The starting design is a 94-residue helical minibinder, modelled against a bacterial restriction alleviation protein of the Lar family. It lays its second helix across the target's strands and neighbouring loops, with its third helix reaching in alongside.

Target sequence: MDILESCPFCGSQHAKSSEVDIGGWMVECMDCHATGPMGRTEALSVTAWNRRHRQTPVHSQSVATAA

Starting design: SRRERAILREIARLVRRDAREVLREVRRRAPGLSSSAVERLAAKQMKYFHQYVLMVARERGVRSVEEAAALVNELFREKGDRIIRKVIELVRAQ

Modelled complex:
């Protein structure tokens, strides 16, 4: 599983992934409370969080640009 | 794209509608709970539901406002009762 990158909004290293619903994982920054896109697994939520460092929040594939 | 923005707006609109339904049902099923706590925790659960809808929409490749609406309705039919029960559980645990 990839390592959680720092929060793209505040730079905090205190983000963590949690299963917020059955089959739904999200990363949240514990300092500014920004949240990442939901993933089916912890690893997927971390991957989605880390992708925000690499692209703008409004751009991705198809409906995936929503997150 | 203009189409993607329309899809996102429709999902958000319907999630807000469903959030009102969750509040109504929590209040009906558990009328003695703090209104502010119910509102706060329901909003949090509906934020998660919104993200769940977006995740499934990506997986299925939703391409229209009509498909987005059908998806929100399908997923709320499947998860709405559990969301309501979770809000009640969380408020009672505070």

Along helix 2, the binder's Lys47 rests on target Thr35, while Tyr48, Gln51, Tyr52 and Met55 cover a hydrophobic patch formed by the target's Val20, Met26 and Met38. Binder Arg58 hydrogen-bonds to the backbone of that same Met38, and Glu59 makes a salt bridge with target Arg40. From helix 3, Lys79 pairs with target Asp21, and Arg82 leans on target Ile22.

All the structures and binding effects here are computed, not measured. Each variant is built on, and compared with, the best design so far, called the working design. Substitutions are always in the binder.

Q: With Glu59 to Trp and Lys79 to Arg, does the binder still hold onto the target as well as before?

A: No, it is predicted to hold on less well. The original residues form salt bridges with the target's Arg40 and Asp21. Tryptophan cannot replace glutamate's negative charge, whereas arginine at least keeps lysine's positive one. But the variant cannot be placed reliably on the target, and the two effects cannot be separated. Neither substitution is kept.

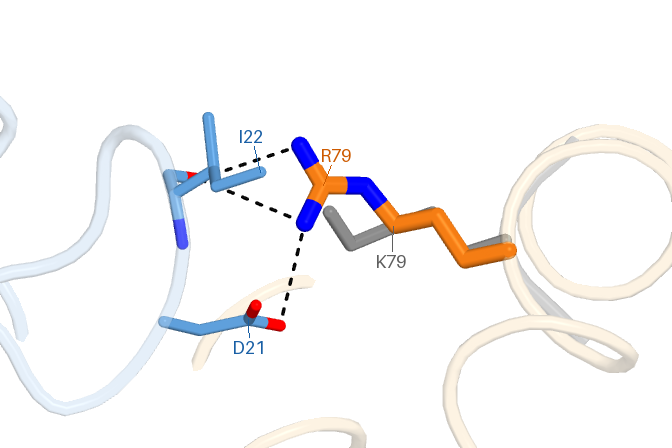
Lys79 to Arg beside target Asp21 and Ile22, with the old side chain in gray, the new one in orange and target residues in blue. Each close-up shows one of several predicted models, with close polar atoms joined by dashes; the text counts only contacts that most of the models share.

Q: Plainly, does Glu4 to Leu help or harm binding?

A: Neither, really, according to the prediction. Glu4, in helix 1, only grazes target Thr65. Leucine settles against Gln61, Ser62 and Val63 near the end of the target chain, and binder Arg58 gains a backbone-to-backbone hydrogen bond with that valine. Extra contacts need not make a better design, and Glu4 stays.

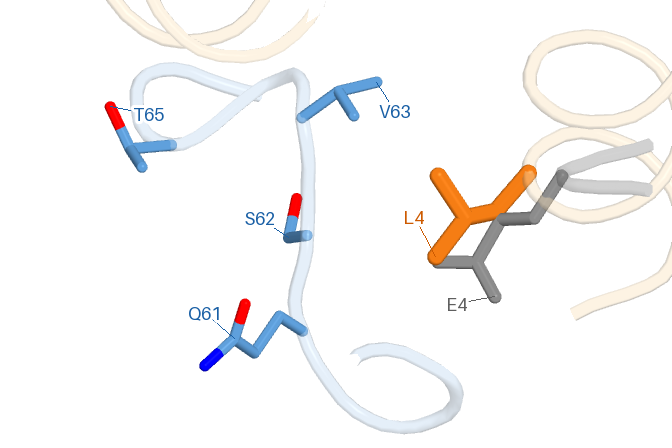
Glu4 to Leu, with target Gln61, Ser62, Val63 and Thr65.

Q: Is complex formation favoured or disfavoured by Glu4 to Pro together with Tyr48 to Glu?

A: Strongly disfavoured, in the model, and no trustworthy arrangement of the complex emerges. Glu4 has little contact to lose, though proline can disturb a helix. Tyr48 lies on the target's Val20 and Met26, a greasy surface likely to suit a ring better than a charge. Either substitution could contribute, and both are dropped.

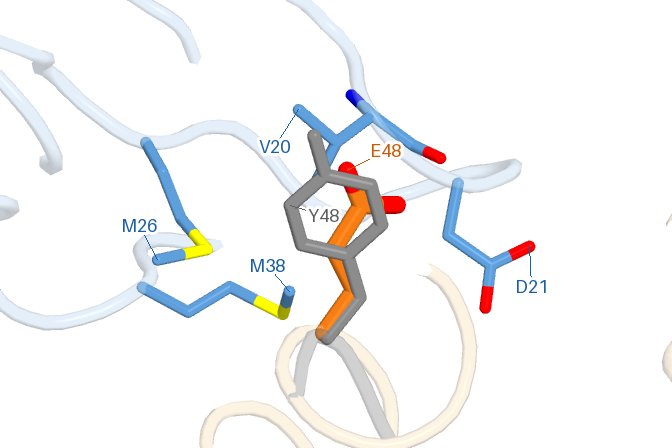
Tyr48 to Glu, with the variant laid onto the earlier design's pose, near target Val20, Asp21, Met26 and Met38.

Q: Would Leu54 to Met and Val62 to Trp hurt how this binder sticks to the target?

A: No, the prediction shows no real effect. Binder position 54 is in helix 2 and position 62 is in a loop, and neither keeps a consistent contact with the target before or after. The working design is unchanged.

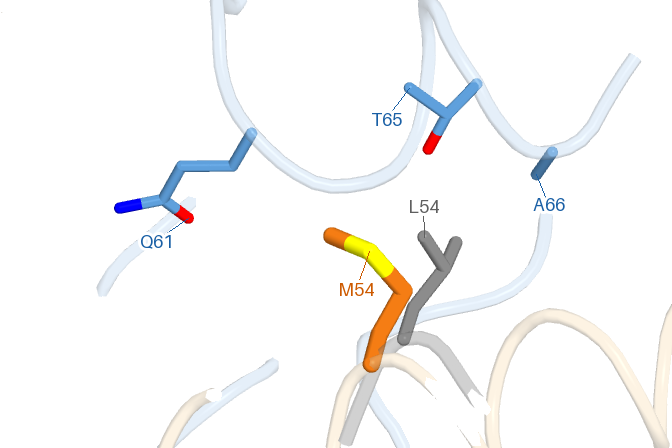
Leu54 to Met, with target Gln61, Thr65 and Ala66.

Q: Does the Leu90 to Glu variant hold onto the target as well as before?

A: Yes, and it is predicted to hold on far better. Neither side chain at this helix 3 position steadily touches the target, yet the binder shifts. Its Phe49 and Tyr52 now meet target Ile22, Tyr52 also reaches target Gly23, and Lys79 gives up its salt bridge to target Asp21.

Trading a hydrophobic side chain for a charged one may alter how the helices settle, but the contacts do not reveal why the binder moves. Glu90 enters the working design.

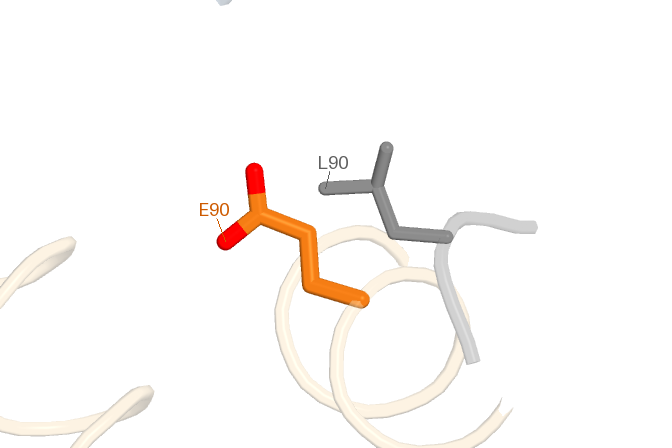
Leu90 to Glu, with no target residue close enough to draw.

Q: Does Lys79 to Gln help or harm binding?

A: It harms predicted binding. In the shifted arrangement, binder Lys79 lies against target Ile22 and hydrogen-bonds to its backbone. Glutamine keeps the packing but loses the bond, perhaps because the shorter, neutral side chain reaches that backbone less readily. Lys79 remains.

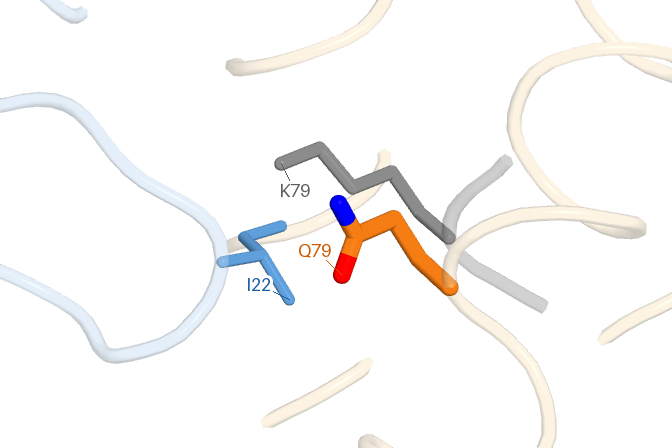
Lys79 to Gln beside target Ile22.

Q: Is complex formation favoured or disfavoured by Glu4 to Phe combined with Gln51 to Asn?

A: Favoured, by the computation, and the binder shifts again. Where Glu4 has no lasting contact, Phe4 touches target Ala64. In helix 2, Gln51 simply rests on the target's Met26 and Met38, whereas Asn51 sits against target Pro37 and Met38 and hydrogen-bonds to the backbone of Gly36 and Met38.

The shorter amide seems well spaced for this target loop, though the gain cannot be assigned to either substitution alone. Both are carried forward.

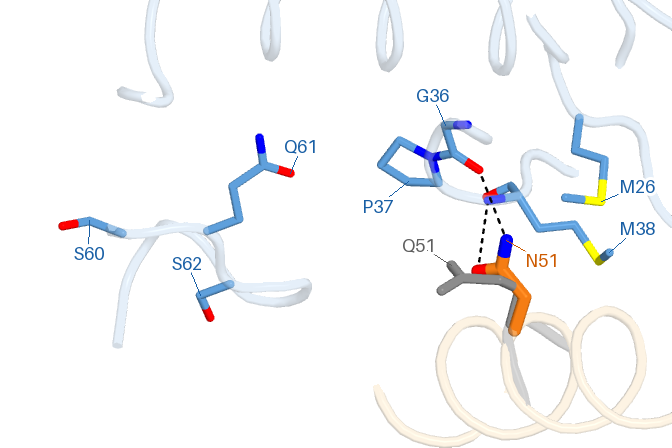
Gln51 to Asn, with target residues including Met26, Gly36, Pro37 and Met38.

Q: Would Ala70 to Arg hurt how the binder sticks?

A: No, it is actually expected to help. This helix 3 position makes no stable contact with the target as either residue, so the contacts leave the improvement unexplained. Arg70 joins the working design.

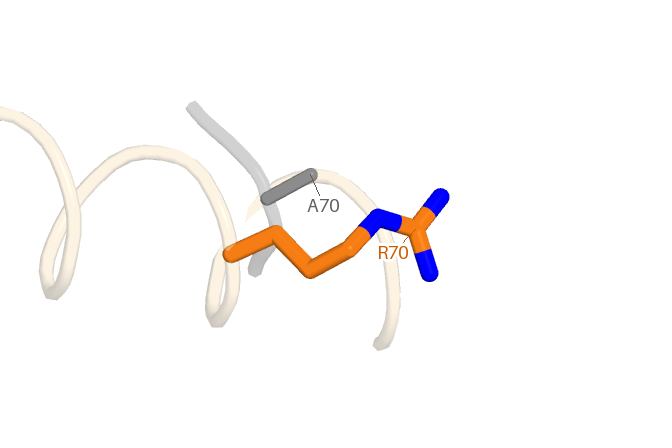
Ala70 to Arg, with no target residue near enough to show.

Q: With Leu8 to Ala and Arg82 to Gln, does the binder hold on as well as before?

A: No, its predicted hold is much poorer, and its position on the target becomes uncertain. In the working design, Leu8 in helix 1 touches target Val63. Binder Arg82 lies along the target's Asp21 and Ile22, forming both a salt bridge and a backbone hydrogen bond with the aspartate. Alanine offers less hydrophobic surface and glutamine has no charge, so either could be costly. Neither is adopted.

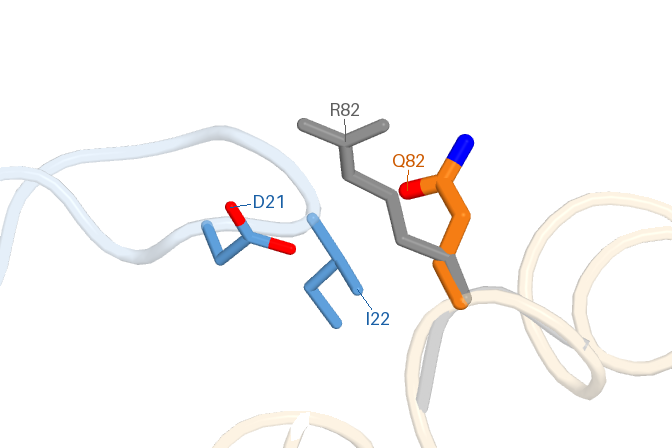
Arg82 to Gln, with the variant laid onto the earlier design's pose, beside target Asp21 and Ile22.

Q: Put simply, does Asn51 to Tyr help or harm?

A: It harms the modelled binding. The ring spreads over target Met26 and the loop from Thr35 to Met38, bonding to the Thr35 backbone in place of asparagine's bonds to Gly36 and Met38. Binder Lys47 trades packing on target Thr35 for a hydrogen bond, and binder Arg58 loses its bond to the target backbone. Broader coverage apparently does not repay the disrupted bonds, and Asn51 stays.

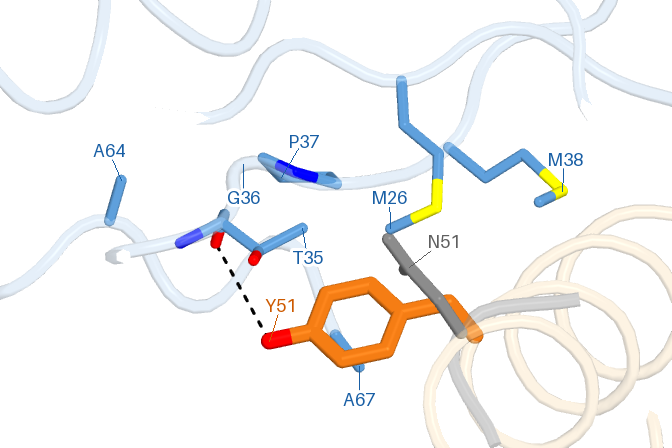
Asn51 to Tyr, with target residues including Met26, Thr35, Gly36, Pro37 and Met38.

Q: Is complex formation favoured or disfavoured by Arg58 to Glu?

A: Disfavoured, in the prediction. Arginine donates a hydrogen bond from helix 2 to the backbone of target Met38. Glutamate cannot do that, and merely brushes target Val63. Binder Asn51 also loses its bonds to the target's Gly36 and Met38 and turns to Thr35, suggesting that the two binder residues support each other on this loop. Arg58 is retained.

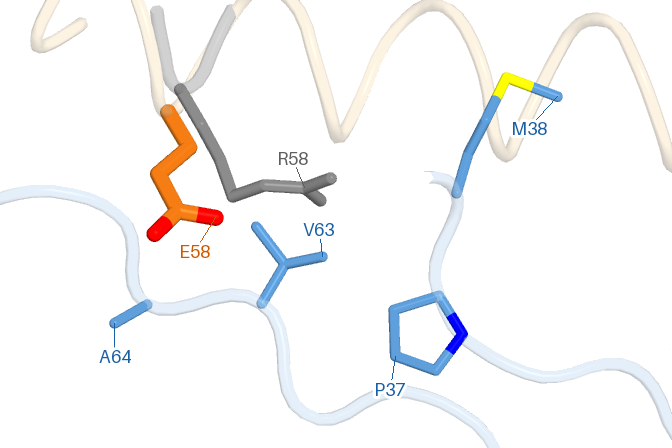
Arg58 to Glu, with target Pro37, Met38, Val63 and Ala64.

Q: Would Asn51 to Asp hurt how the binder sticks?

A: Yes, it is predicted to hurt. Aspartate rests on the target's Met26 and Met38 without asparagine's backbone hydrogen bonds. The two side chains are almost the same size, so the likely problem is swapping a hydrogen-bond donor for a negative charge. Binder Lys47 and Tyr48 also lose their polar links to target Glu28. The variant is set aside.

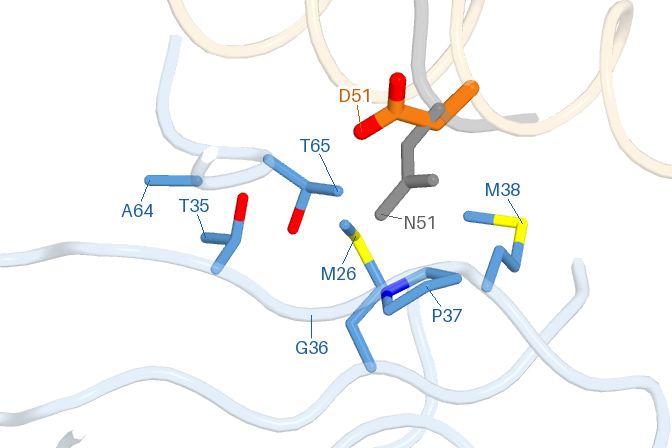
Asn51 to Asp, with target residues including Met26, Gly36, Pro37 and Met38.

Q: Does the Glu59 to Gly variant hold onto the target as well as before?

A: No, it is computed to hold on far less well. Glu59 lies against target Arg40 and pairs with its charge. Glycine keeps no regular contact, and the binder moves. The missing salt bridge is a plausible cause, although glycine may also loosen helix 2. Glu59 stays.

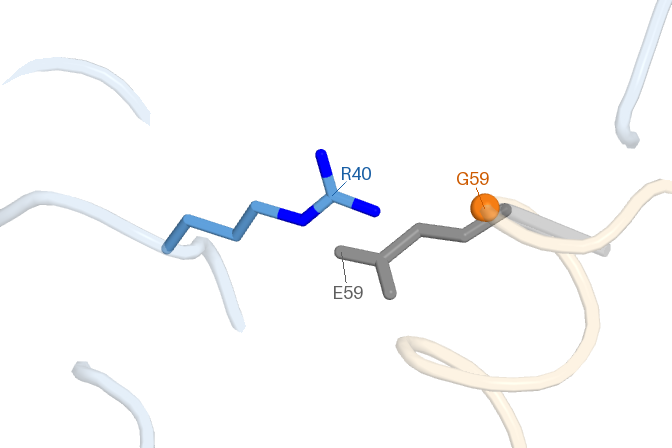
Glu59 to Gly beside target Arg40.

Q: In plain terms, does Lys47 to Leu help or harm binding?

A: It harms it, the model says. Lys47 now forms a salt bridge with target Glu28, bonds to the backbone of target His33 and rests on target Thr35. Leucine only skims that threonine. Binder Tyr48 loses its hydrogen bond to Glu28, and binder Asn51 loses its backbone bonds while gaining contact with target Met26. Lysine's charged tip seems to help organise a wider polar network, and it is kept.

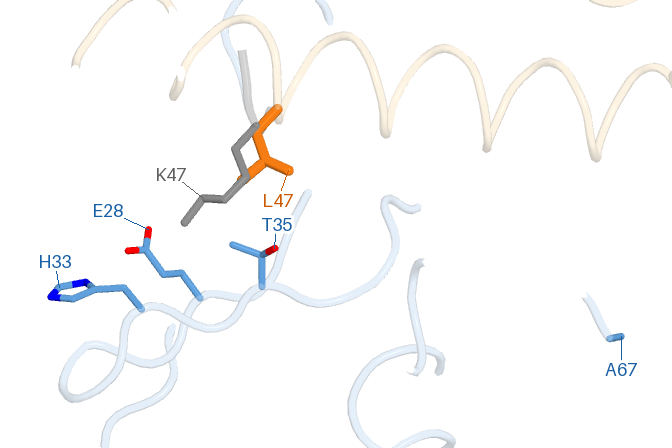
Lys47 to Leu, with target Glu28, His33, Thr35 and Ala67.

Q: Is complex formation favoured or disfavoured by Gly32 to Glu?

A: Neither; predicted formation is about the same. This binder loop position has no persistent contact with the target in either form, and the working design keeps its glycine.

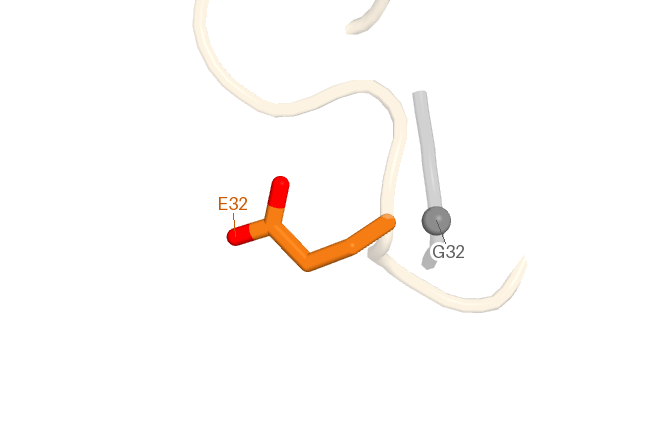
Gly32 to Glu, with no target residue within drawing range.

Q: Would Tyr48 to Val hurt how the binder sticks?

A: Yes, it is predicted to hurt a great deal. Tyrosine covers the target's Val20, Met26 and Glu28 and hydrogen-bonds to the glutamate. Valine still touches Val20 and Met26, and adds target Ile22, but no longer reaches Glu28. The binder shifts, and its Lys47 and Arg82 lose their salt bridges to target Glu28 and Asp21. A small hydrophobic side chain seems a poor stand-in for a long ring with a polar tip, so Tyr48 remains.

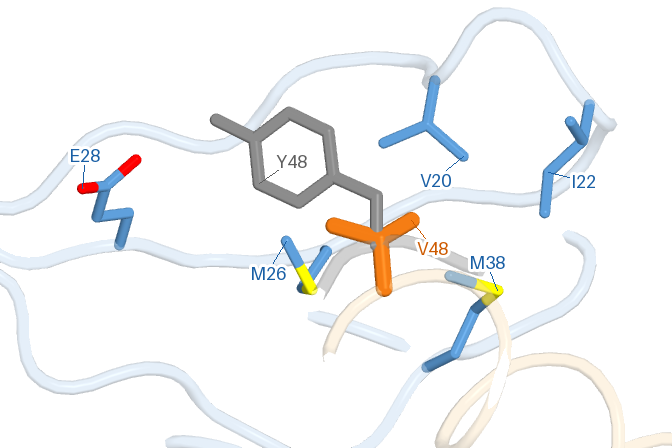
Tyr48 to Val, with target Val20, Ile22, Met26, Glu28 and Met38.

The best design overall carries Leu90 to Glu, Glu4 to Phe, Gln51 to Asn and Ala70 to Arg. It is predicted to bind far better than the starting design, with a confidently modelled interface.

Final design: SRRFRAILREIARLVRRDAREVLREVRRRAPGLSSSAVERLAAKQMKYFHNYVLMVARERGVRSVEEAARLVNELFREKGDRIIRKVIEEVRAQ

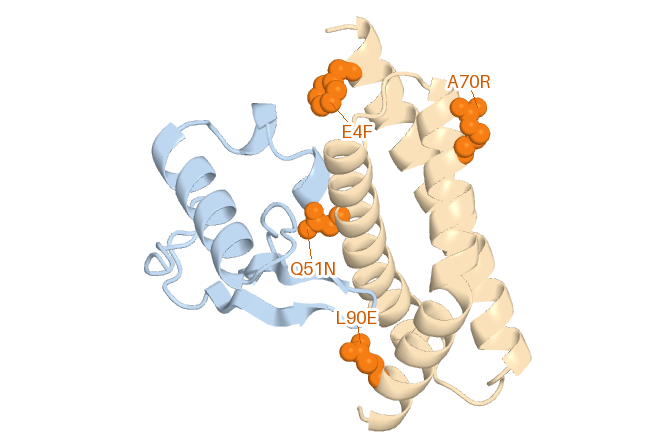
The whole final complex, with the target in pale blue, the binder in pale orange and side chains that differ from the start as orange spheres.

The predictions favour a binder whose helix 2 combines hydrophobic cover with well-placed polar groups. Tyrosine at position 48 spans the target's Val20, Met26 and Glu28, while the binder's Phe49, Tyr52 and Met55, never varied here, cover target Ile22 and Met38 between them. The target loop from Gly36 to Met38 suits hydrogen-bond donors: a small neutral amide at binder position 51 and arginine at 58.

Around that centre, the favoured charges are complementary, with binder Lys47 facing target Glu28 and binder Glu59 facing target Arg40. On helix 3, Lys79 bonds to the backbone of target Ile22. Binder Arg82 pairs with target Asp21 and binder Leu8 meets target Val63, though these two are only tested together. Away from the interface, glutamate at 90 and arginine at 70 are favoured for reasons that remain unclear.

The predictions argue against shrinking the binder's Tyr48, putting a bulky ring or an acid at 51, and removing or reversing the charges at 47, 58, 59 and 79. They also give little reason to chase extra contact for its own sake, especially when it costs hydrogen bonds to the target's backbone.